# Substitutions in a minibinder against a DUF4919 domain-containing protein

The starting design is a 70-residue, four-helix minibinder modelled against a DUF4919 domain-containing protein from Chitinophagaceae. All structures and binding effects described here are computed, not measured.

Target sequence: MKQLIMLLCICATLQVHAQEFDEFKPASKESQAYHAYRLKVTTPPYELATVKALIAKIETRDNDNGDYEAIGELPADIYNKLSLRAKFTYNMINPEYYAQNCDIPMPIQDEHKKIFGALLSAYPEQYWSKRQVAFFKDNKDSVMSIMKESILRSKRIGVNYKEAIVDMNAVEMIPFLQEFYLIDKKDHDILTIFLLLMKENKYEPLLKSATYKKLYSDQSIYNAYIDYNAANEALILERVNDFYKNYKR

Starting design: MKTPKEQILEKLIFIIEQGFNLKNFIKQFKFLKRKYKRLSDEQVFQMVVYQFYLMLFYPEEYAKYRKLLR

A model of the two together, with the target as the first chain:
């Protein structure tokens, strides 16, 4: 059997400034553990068994965007009858658009010592459909309330929840996220959410900062980072507090 | 010392020298553009170049993490 590695492929790295990006090097055990931690999803508990049974009955169909792309959606009449909480559960565990051989986030050297400018994807071969994005945006206040309840129960802000917070431009989540971050300061991607929310809302002190230049300038790549240290942490927290204080709803 | 953009250009040259599948590259680029709405075209291009580089030059490591997504 010959194995030709033919993949439509995907992956991710690095860097800002004059850092070396030349050769792949295996990440340490600590960085691999942090990478796995970053990728954990939160599974909502609301009508979960019912929602899973419905998902198991979905027949996938081809979509128009190309080979190996599919749609796995509930019929609209079934979806529309779901309660708000059941829709939340469904949408958080079943992004309806699928493509094979997609985004595979590999661990990065010293990943646990970094704050990235972007989040990892919750479901590498899937992304939310138009109706799922509409659900989050049209029900933003309810979604934020359900998320807080779920996070307090699970003790986890999963990567799928983080992605939704950014997609909703959920500035109102900042106090909750900050309190959660400060419990153990382990989840550097909460700091990334603050950066992304400030960037989305064009918060000028960030836009003019050295941090922005490192993460989001024309010289930055998709996985740009800054060092996780006391100075960078303090700058992000100070800026997000100032941003939130002056944010008009 | 090379910038991240110069490093991506070098990796593009490496994958071109290996005769990569342009149709698959374009399919992947279009997919990631739909998925990553907040990334620029240049950022998505960088992602695809690096992904093809890893598949071609580090296929065993790539396959290892592909399995973990299943």
């Amino acid at each position: 059997m010959k194995q030709l590695i033919m993949l439509l492929c995907i992956c991710a790295t690095l860097q800002v400034h004059a850092q070396e990006f030349d050769e792949f090097k295996p990440a340490s055990k600590e960085s691999q553990a942090y990478h796995a931690y970053r990728l954990k999803v939160t599974t909502p508990p609301y009508e979960l068994a019912t929602v899973k049974a419905l998902i198991a009955k979905i027949e996938t169909r081809d979509n128009d965007n190309g080979d190996y792309e599919a749609i796995g959606e509930l019929p609209a009449d079934i979806y529309n009858k779901l309660s708000l909480r059941a829709k939340f559960t469904y949408n958080m565990i079943n992004p309806e658009y699928y493509a094979q051989n997609c985004d595979i986030p590999m661990p990065i050297q010293d990943e646990h010592k970094k704050i990235f400018g972007a989040l990892l994807s919750a479901y590498p071969e899937q992304y939310w459909s138009k109706r799922q994005v509409a659900f989050f945006k049209d029900n933003k206040d309810s979604v934020m309330s359900i998320m807080k309840e779920s996070i307090l129960r699970s003790k986890r802000i999963g990567v799928n929840y983080k992605e939704a917070i950014v997609d909703m431009n959920a500035v109102e989540m900042i106090p909750f996220l900050q309190e959660f971050y400060l419990i153990d300061k382990k989840d550097h991607d909460i700091l990334t959410i603050f950066l992304l929310l400030m960037k989305e809302n064009k918060y000028e002190p960030l836009l003019k900062s050295a941090t922005y230049k490192k993460l989001y300038s024309d010289q930055s790549i998709y996985n740009a980072y800054i060092d996780y240290n006391a100075a960078n942490e303090a700058l992000i927290l100070e800026r997000v507090n100032d941003f939130y204080k002056n944010y008009k709803r | 010392m090379k910038t991240p953009k110069e490093q991506i250009l070098e990796k593009l040259i490496f994958i071109i020298e290996q005769g990569f599948n342009l149709k698959n590259f374009i399919k992947q680029f279009k997919f990631l553009k739909r998925k990553y709405k907040r990334l620029s075209d240049e950022q998505v291009f960088q992602m695809v170049v690096y992904q093809f580089y890893l598949m071609l030059f580090y296929p065993e490591e790539y396959a290892k993490y592909r399995k973990l997504l299943r």

Binder helices 1 and 3 rest against target Phe21, Ile221 and Tyr222. Helix 2 and the following loop meet target Asp103, Ser121, Tyr127 and Asp167, while helix 4 covers target Phe24, Ile104 and Met106. Each variant is compared with the parent sequence, the best design up to that point. Residues belong to the binder unless assigned to the target.

## N24S, R34K and Q51M

With N24S, R34K and Q51M, binding is expected to stay level with the parent sequence. Position 24 has no stable contact before or after. Lys34 forms a salt bridge with target Asp67 where Arg34 paired with target Glu69, and Met51 settles against target Cys102 and Asp103. One acidic partner may serve as well as the other. The starting design remains the parent.

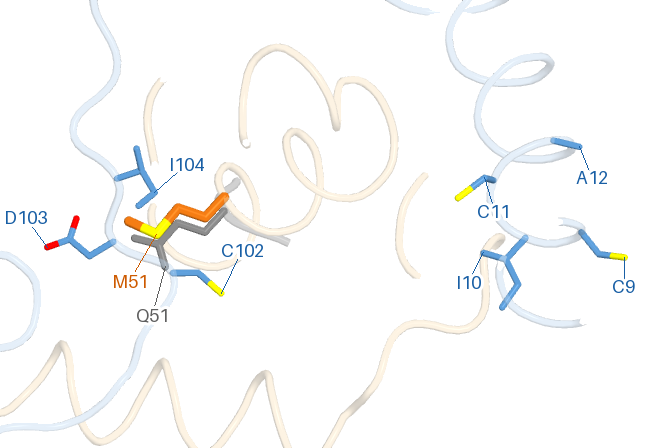
Q51M near target Cys102, Asp103 and Ile104, with the old side chain gray, the new one orange and target residues blue. Only one of the repeated predictions is pictured each time, with dashes for its possible hydrogen bonds; the description keeps to bonds found in a majority of the models.

## M47P

Predicted binding, given M47P, drops sharply. Met47 lies against target Tyr222, whereas the variant cannot be placed reliably. Proline lacks a backbone amide hydrogen and probably disrupts helix 3. It is discarded.

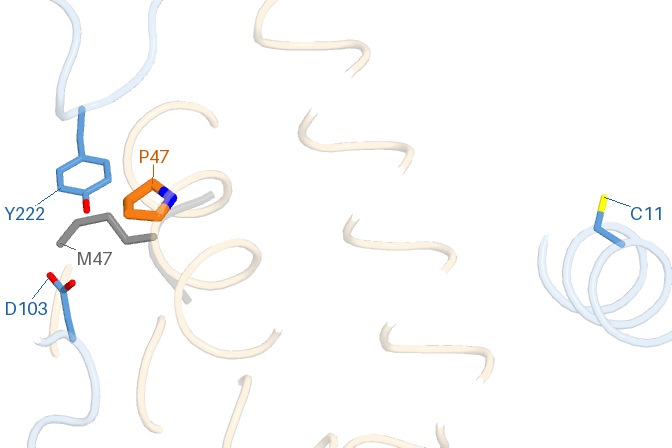
M47P with target Cys11, Asp103 and Tyr222.

## P4A, K11M and R38F

For P4A, K11M and R38F, the prediction is essentially unaffected binding. The binder shifts, and position 4 moves from target Ile221 to target Phe21, which Met11 only grazes. Phe38 gives up the arginine's salt bridge with target Asp167 for nonpolar contact with target Val166. These changes may offset one another, and none is retained.

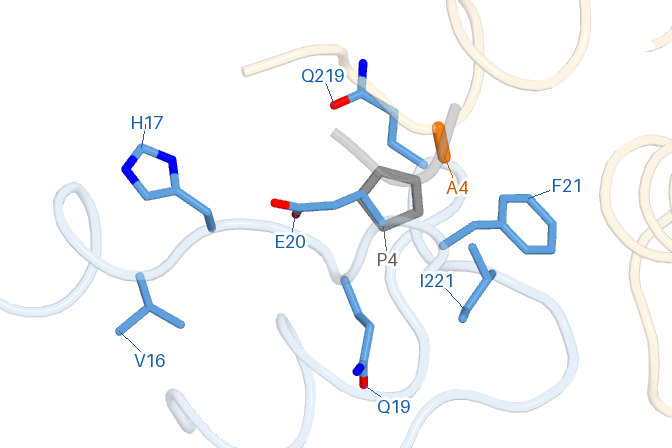
P4A near target Phe21, Gln219 and Ile221.

## K35W

The computed binding call for K35W is a loss. Lys35 hydrogen-bonds to target Ser121 and to the backbone of target Tyr123, Pro124 and Gln126. Tryptophan keeps the serine bond and lies along this loop, but the backbone bonds disappear and the binder shifts, pulling Phe31 off the target. The loop's carbonyls apparently suit a slender ammonium-tipped chain better than a bulky ring. Lys35 stays.

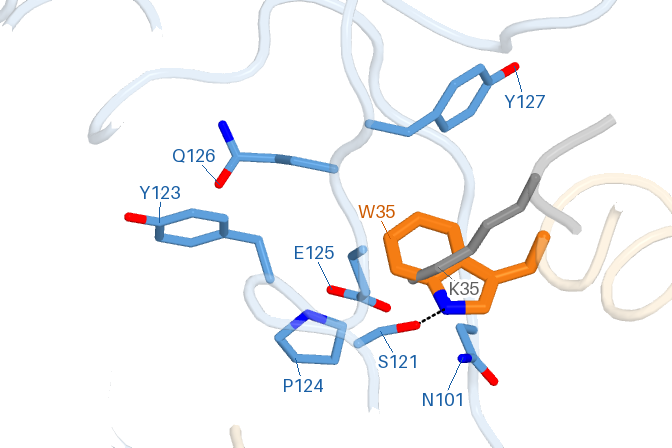
K35W beside target Ser121, Tyr123, Pro124, Gln126 and Tyr127.

## M1H

Once M1H is introduced, binding is expected to increase. Met1 only brushes target Ala18 and Glu20, while His1 rests on that glutamate and hydrogen-bonds to it. A polar ring plausibly suits this acidic neighbor, though new contacts from Lys27, Arg38 and Tyr50 may also contribute. This variant becomes the parent sequence.

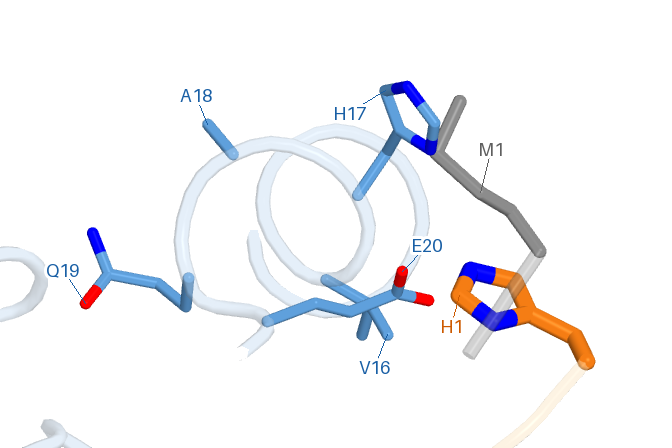
M1H near target Ala18, Gln19 and Glu20.

## Y36R, Q46L and Y65Q

Modelled binding, given Y36R, Q46L and Y65Q, rises. Arg36 replaces the tyrosine's hydrogen bond to target Asp103 with a salt bridge and also bonds to the backbone of target Leu119. In the shifted pose, Leu46 lies against target Ile221 and Tyr222, losing the glutamine's backbone bond to the latter. Gln65 keeps the tyrosine's contacts with target Met106 and Pro107. Charge pairing is an attractive explanation, but no substitution is isolated. All three are carried forward.

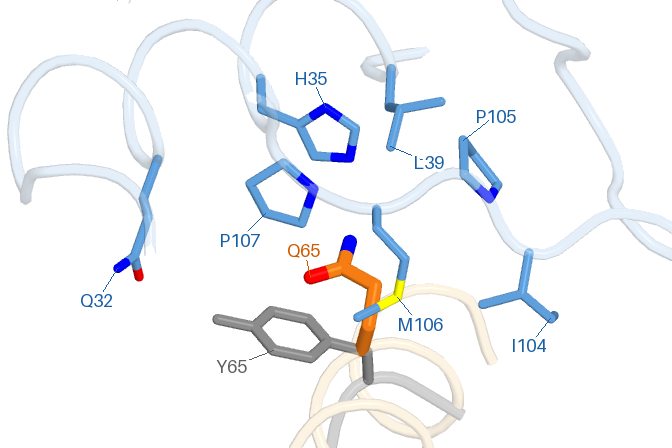
Y65Q near target Ile104, Met106 and Pro107.

## P4V, R38H and E61Y

The forecast for P4V, R38H and E61Y is much poorer binding. In the parent, Pro4 contacts target Ile221, Arg38 pairs with target Asp167, and Glu61 lies on target Phe24. The variant has no dependable pose, so contacts cannot identify the cause. The parent is unchanged.

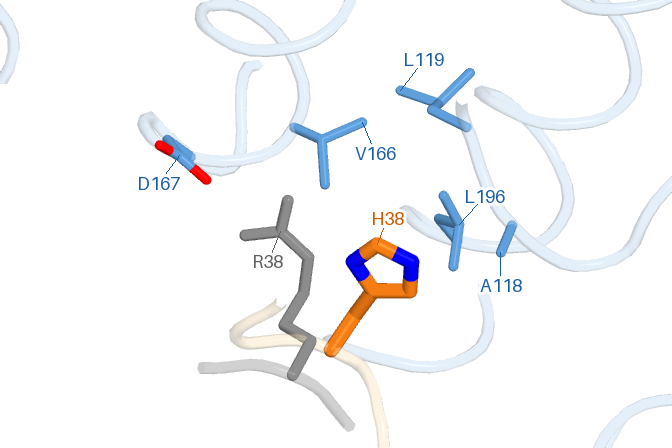
R38H near target Val166, Asp167 and Leu196.

## L46N, M47L and E61Y

For L46N, M47L and E61Y, the predicted result is a loss. Asn46 and Leu47 keep their predecessors' partners around target Tyr222, and Tyr61 reaches target Met106 as well as Phe24. Elsewhere, Glu10 approaches the like-charged target Asp22, while Ile8, Gln28 and Leu32 lose contacts. These indirect changes may outweigh the added packing, and the set is dropped.

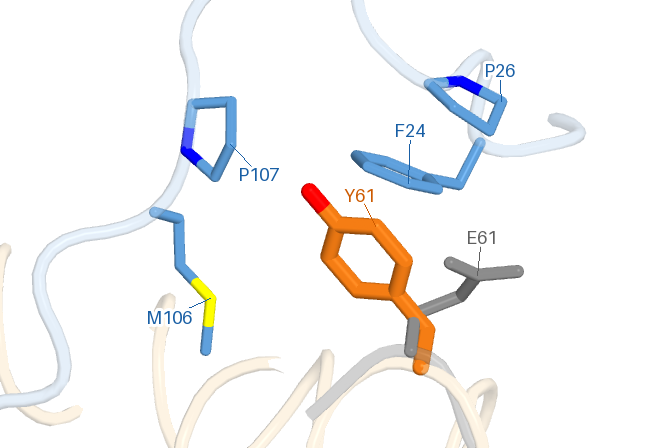
E61Y with target Phe24, Pro26, Met106 and Pro107.

## Q28R, Y58F and K64N

With Q28R, Y58F and K64N, binding is expected to decrease greatly. Phe58 still touches target Phe24 but lacks the tyrosine hydroxyl, and the hydrogen bond to that residue's backbone is lost. Position 28 switches its backbone bond from target Gln100 to Asn101, and Asn64 has no lasting contact. The binder shifts, taking Pro4 off target Ile221. Any of these changes could contribute, and the parent stands.

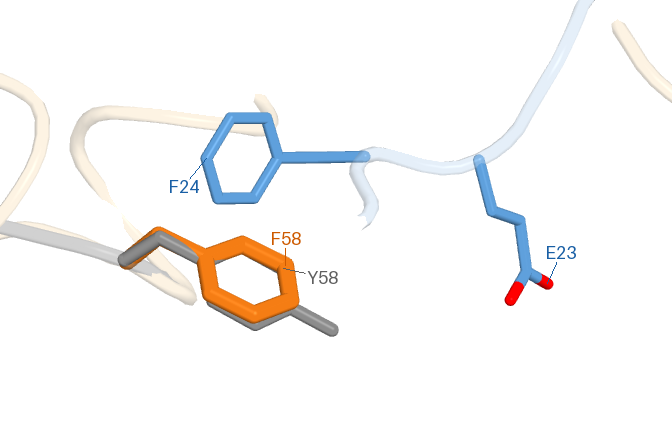
Y58F beside target Glu23 and Phe24.

## K5E, I13K and R66A

Predicted binding, given K5E, I13K and R66A, falls steeply, and no trustworthy pose emerges. In the parent, Lys5 skims target Asp218, Ile13 contacts target Leu14 and Gln15, and Arg66 bonds to target Asn101 and Glu125. Placing a glutamate near an aspartate or a lysine against a leucine could be costly, but the cause is unresolved. None is kept.

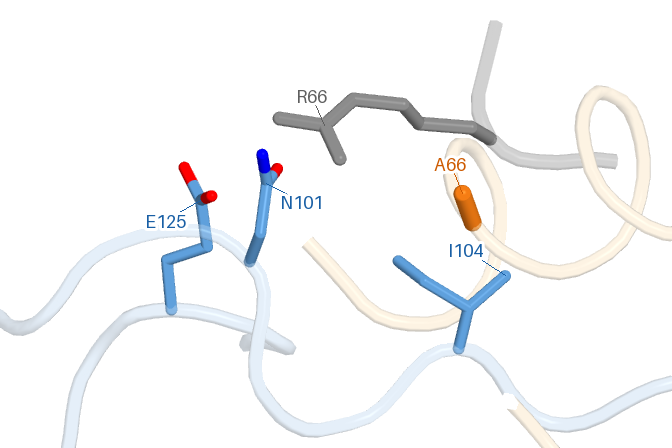
R66A near target Asn101, Ile104 and Glu125, with the variant overlaid on the parent's pose.

## L46N, E61Y and R66A

For L46N, E61Y and R66A, the calculation points to improved binding. Asn46 stays on target Tyr222, and Tyr61 spans target Phe24 and Met106, a nonpolar surface suited to an aromatic ring. Ala66 gives up the arginine's polar bonds but still touches target Ile104. The pose adjusts, bringing Tyr62 onto target Met106 and Lys35 to the backbone of target Ala122.

The earlier L46N, M47L and E61Y variant had the same parent, so the difference lies in keeping Met47, shortening residue 66, or both. This variant becomes the parent sequence.

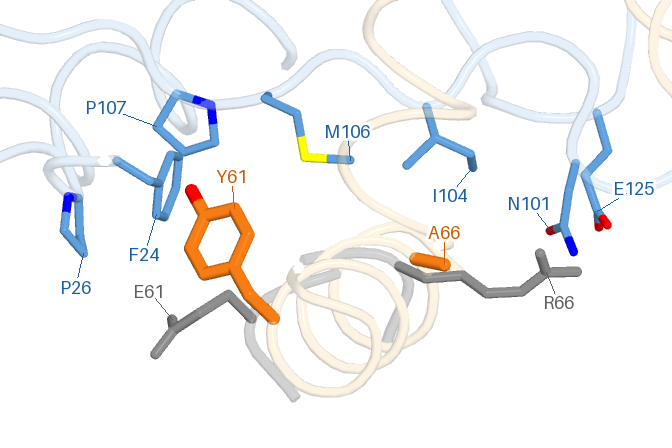
E61Y and R66A with target Phe24, Asn101, Ile104, Met106 and Glu125.

## P4V, F14L and I15A

The modelled call for P4V, F14L and I15A is a loss. Val4 leaves target Ile221, Leu14 loses the phenylalanine's contact with target Phe21, and Ala15 scarcely reaches target Leu7. Lys5 also releases target Asp218 and Gln219, suggesting that helix 1 is less well seated. The parent is retained.

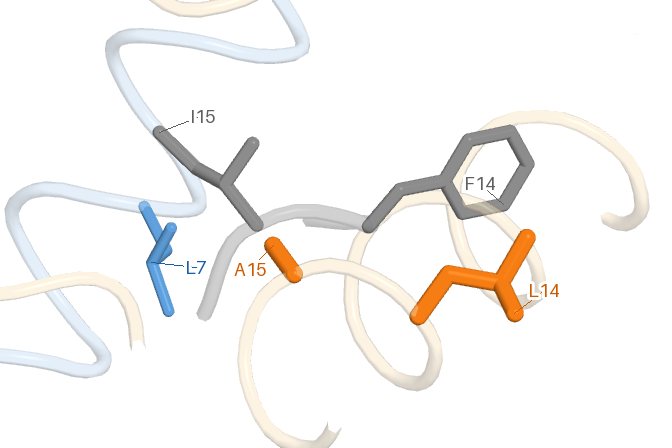
F14L and I15A near target Leu7, with the parent binder overlaid on the variant's pose.

## P4V, R38H and M47L

Once P4V, R38H and M47L are combined, binding is expected to decrease. Val4 and Leu47 preserve contact with target Ile221 and Tyr222, respectively. His38, shorter than arginine and mostly uncharged, leaves target Val166 and Asp167 for Leu196. The lost salt bridge may matter, although its effect is not isolated. The set is not adopted.

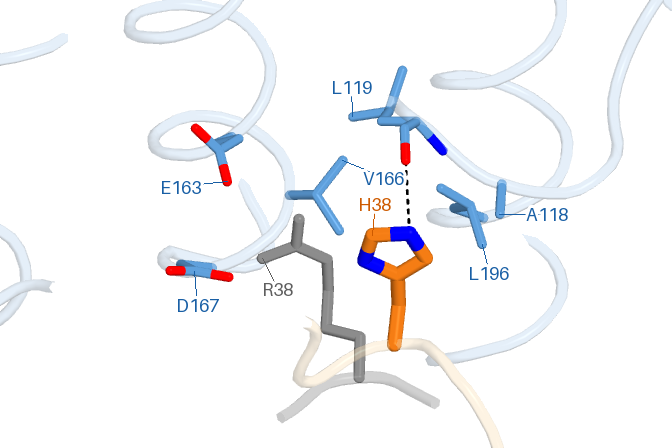
R38H among target Glu163, Val166, Asp167 and Leu196.

## F14L, L54F and Y61E

Computed binding, given F14L, L54F and Y61E, stays about level. Leu14 loses target Phe21 and Glu61 loses target Met106, while Phe54 keeps the leucine's contacts with target Phe24 and Met106. The larger ring at 54 might compensate, or the lost contacts may matter little. The parent stays.

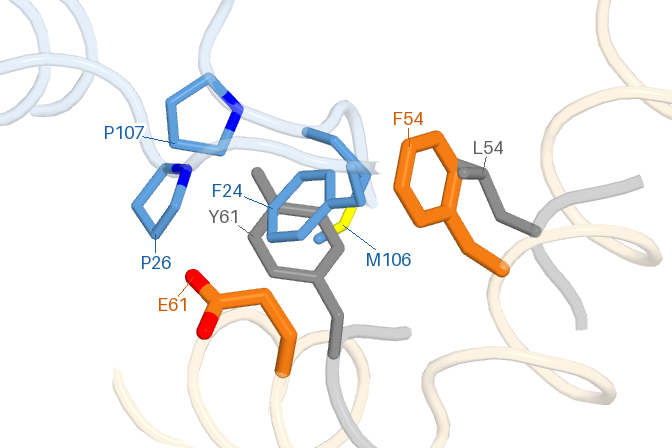
Y61E and L54F near target Phe24, Pro26, Met106 and Pro107.

## P4V, F14L and R36Y

The prediction for P4V, F14L and R36Y is far poorer binding. Val4 and Leu14 still touch target Ile221 and Phe21, respectively. Tyr36 hydrogen-bonds to target Asp103 but loses the salt bridge and the bond to the backbone of target Leu119. This fits the earlier gain that included Y36R and suggests a preference for positive charge here, without proving it. The variant is set aside.

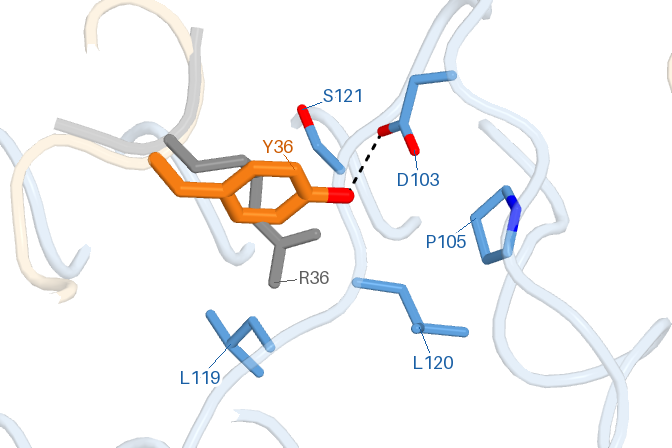
R36Y with target Asp103, Leu119 and Ser121.

## L69V

The predicted call for L69V is no appreciable change. Valine, like leucine, rests on target Ile104 and Pro124, so either aliphatic side chain seems adequate. Leu69 is kept.

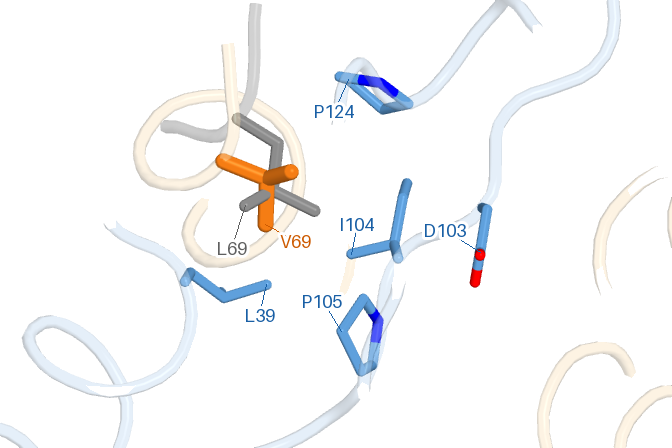
L69V near target Ile104 and Pro124.

## P4V

With P4V alone, binding is expected to decrease. Valine still contacts target Ile221, and the contacts do not explain the loss. Proline may shape the start of helix 1 better, although alanine is tolerated in an earlier combination. P4V could therefore account for part of the decline in other variants containing it. Pro4 stays.

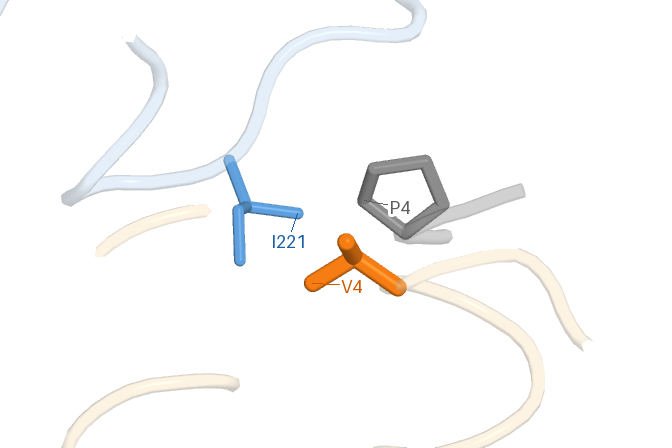
P4V beside target Ile221.

## Final design and target preferences

The best design is the L46N, E61Y and R66A variant, which differs from the start by M1H, Y36R, Q46N, E61Y, Y65Q and R66A. It is predicted to bind far better than the starting design, with a confidently modelled interface.

Final sequence: HKTPKEQILEKLIFIIEQGFNLKNFIKQFKFLKRKRKRLSDEQVFNMVVYQFYLMLFYPEYYAKQAKLLR

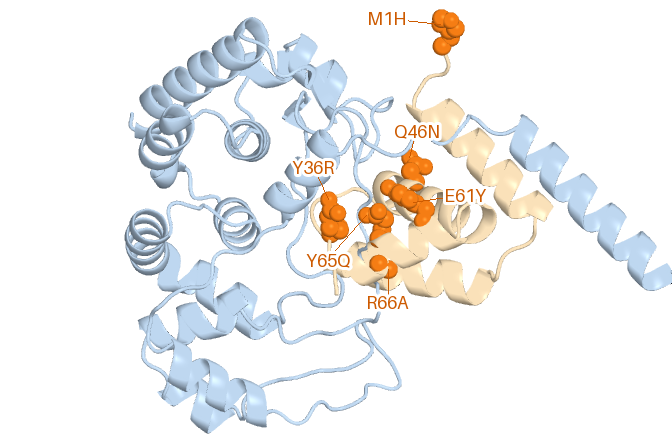
The final complex, with the target pale blue, the binder pale orange and side chains that differ from the start as orange spheres.

The predictions favor positively charged side chains along helix 2 and the following loop. Lys35 donates hydrogen bonds to the target's Ser121 loop, and Arg36 pairs with target Asp103. Lys37 and Arg38 face target Asp167, though Phe38 is tolerated in one combination. At the N-terminus, histidine is favored over methionine, although its bond to target Glu20 is not among the final contacts.

Elsewhere, the models favor nonpolar and aromatic packing: Pro4 on target Ile221, Met47 on target Tyr222, and Leu54, Tyr58, Tyr61 and Tyr62 across target Phe24, Ile104 and Met106. Alanine suffices at 66 in this context, leucine or valine serves at 69, and positions 14, 54 and 61 tolerate joint replacement.

The clearest substitutions to avoid, each predicted to weaken binding on its own, are proline at 47, tryptophan at 35 and valine at 4. Tyrosine at 36, histidine at 38, leucine at 47 and phenylalanine at 58 also warrant caution, though the evidence against them comes only from combinations.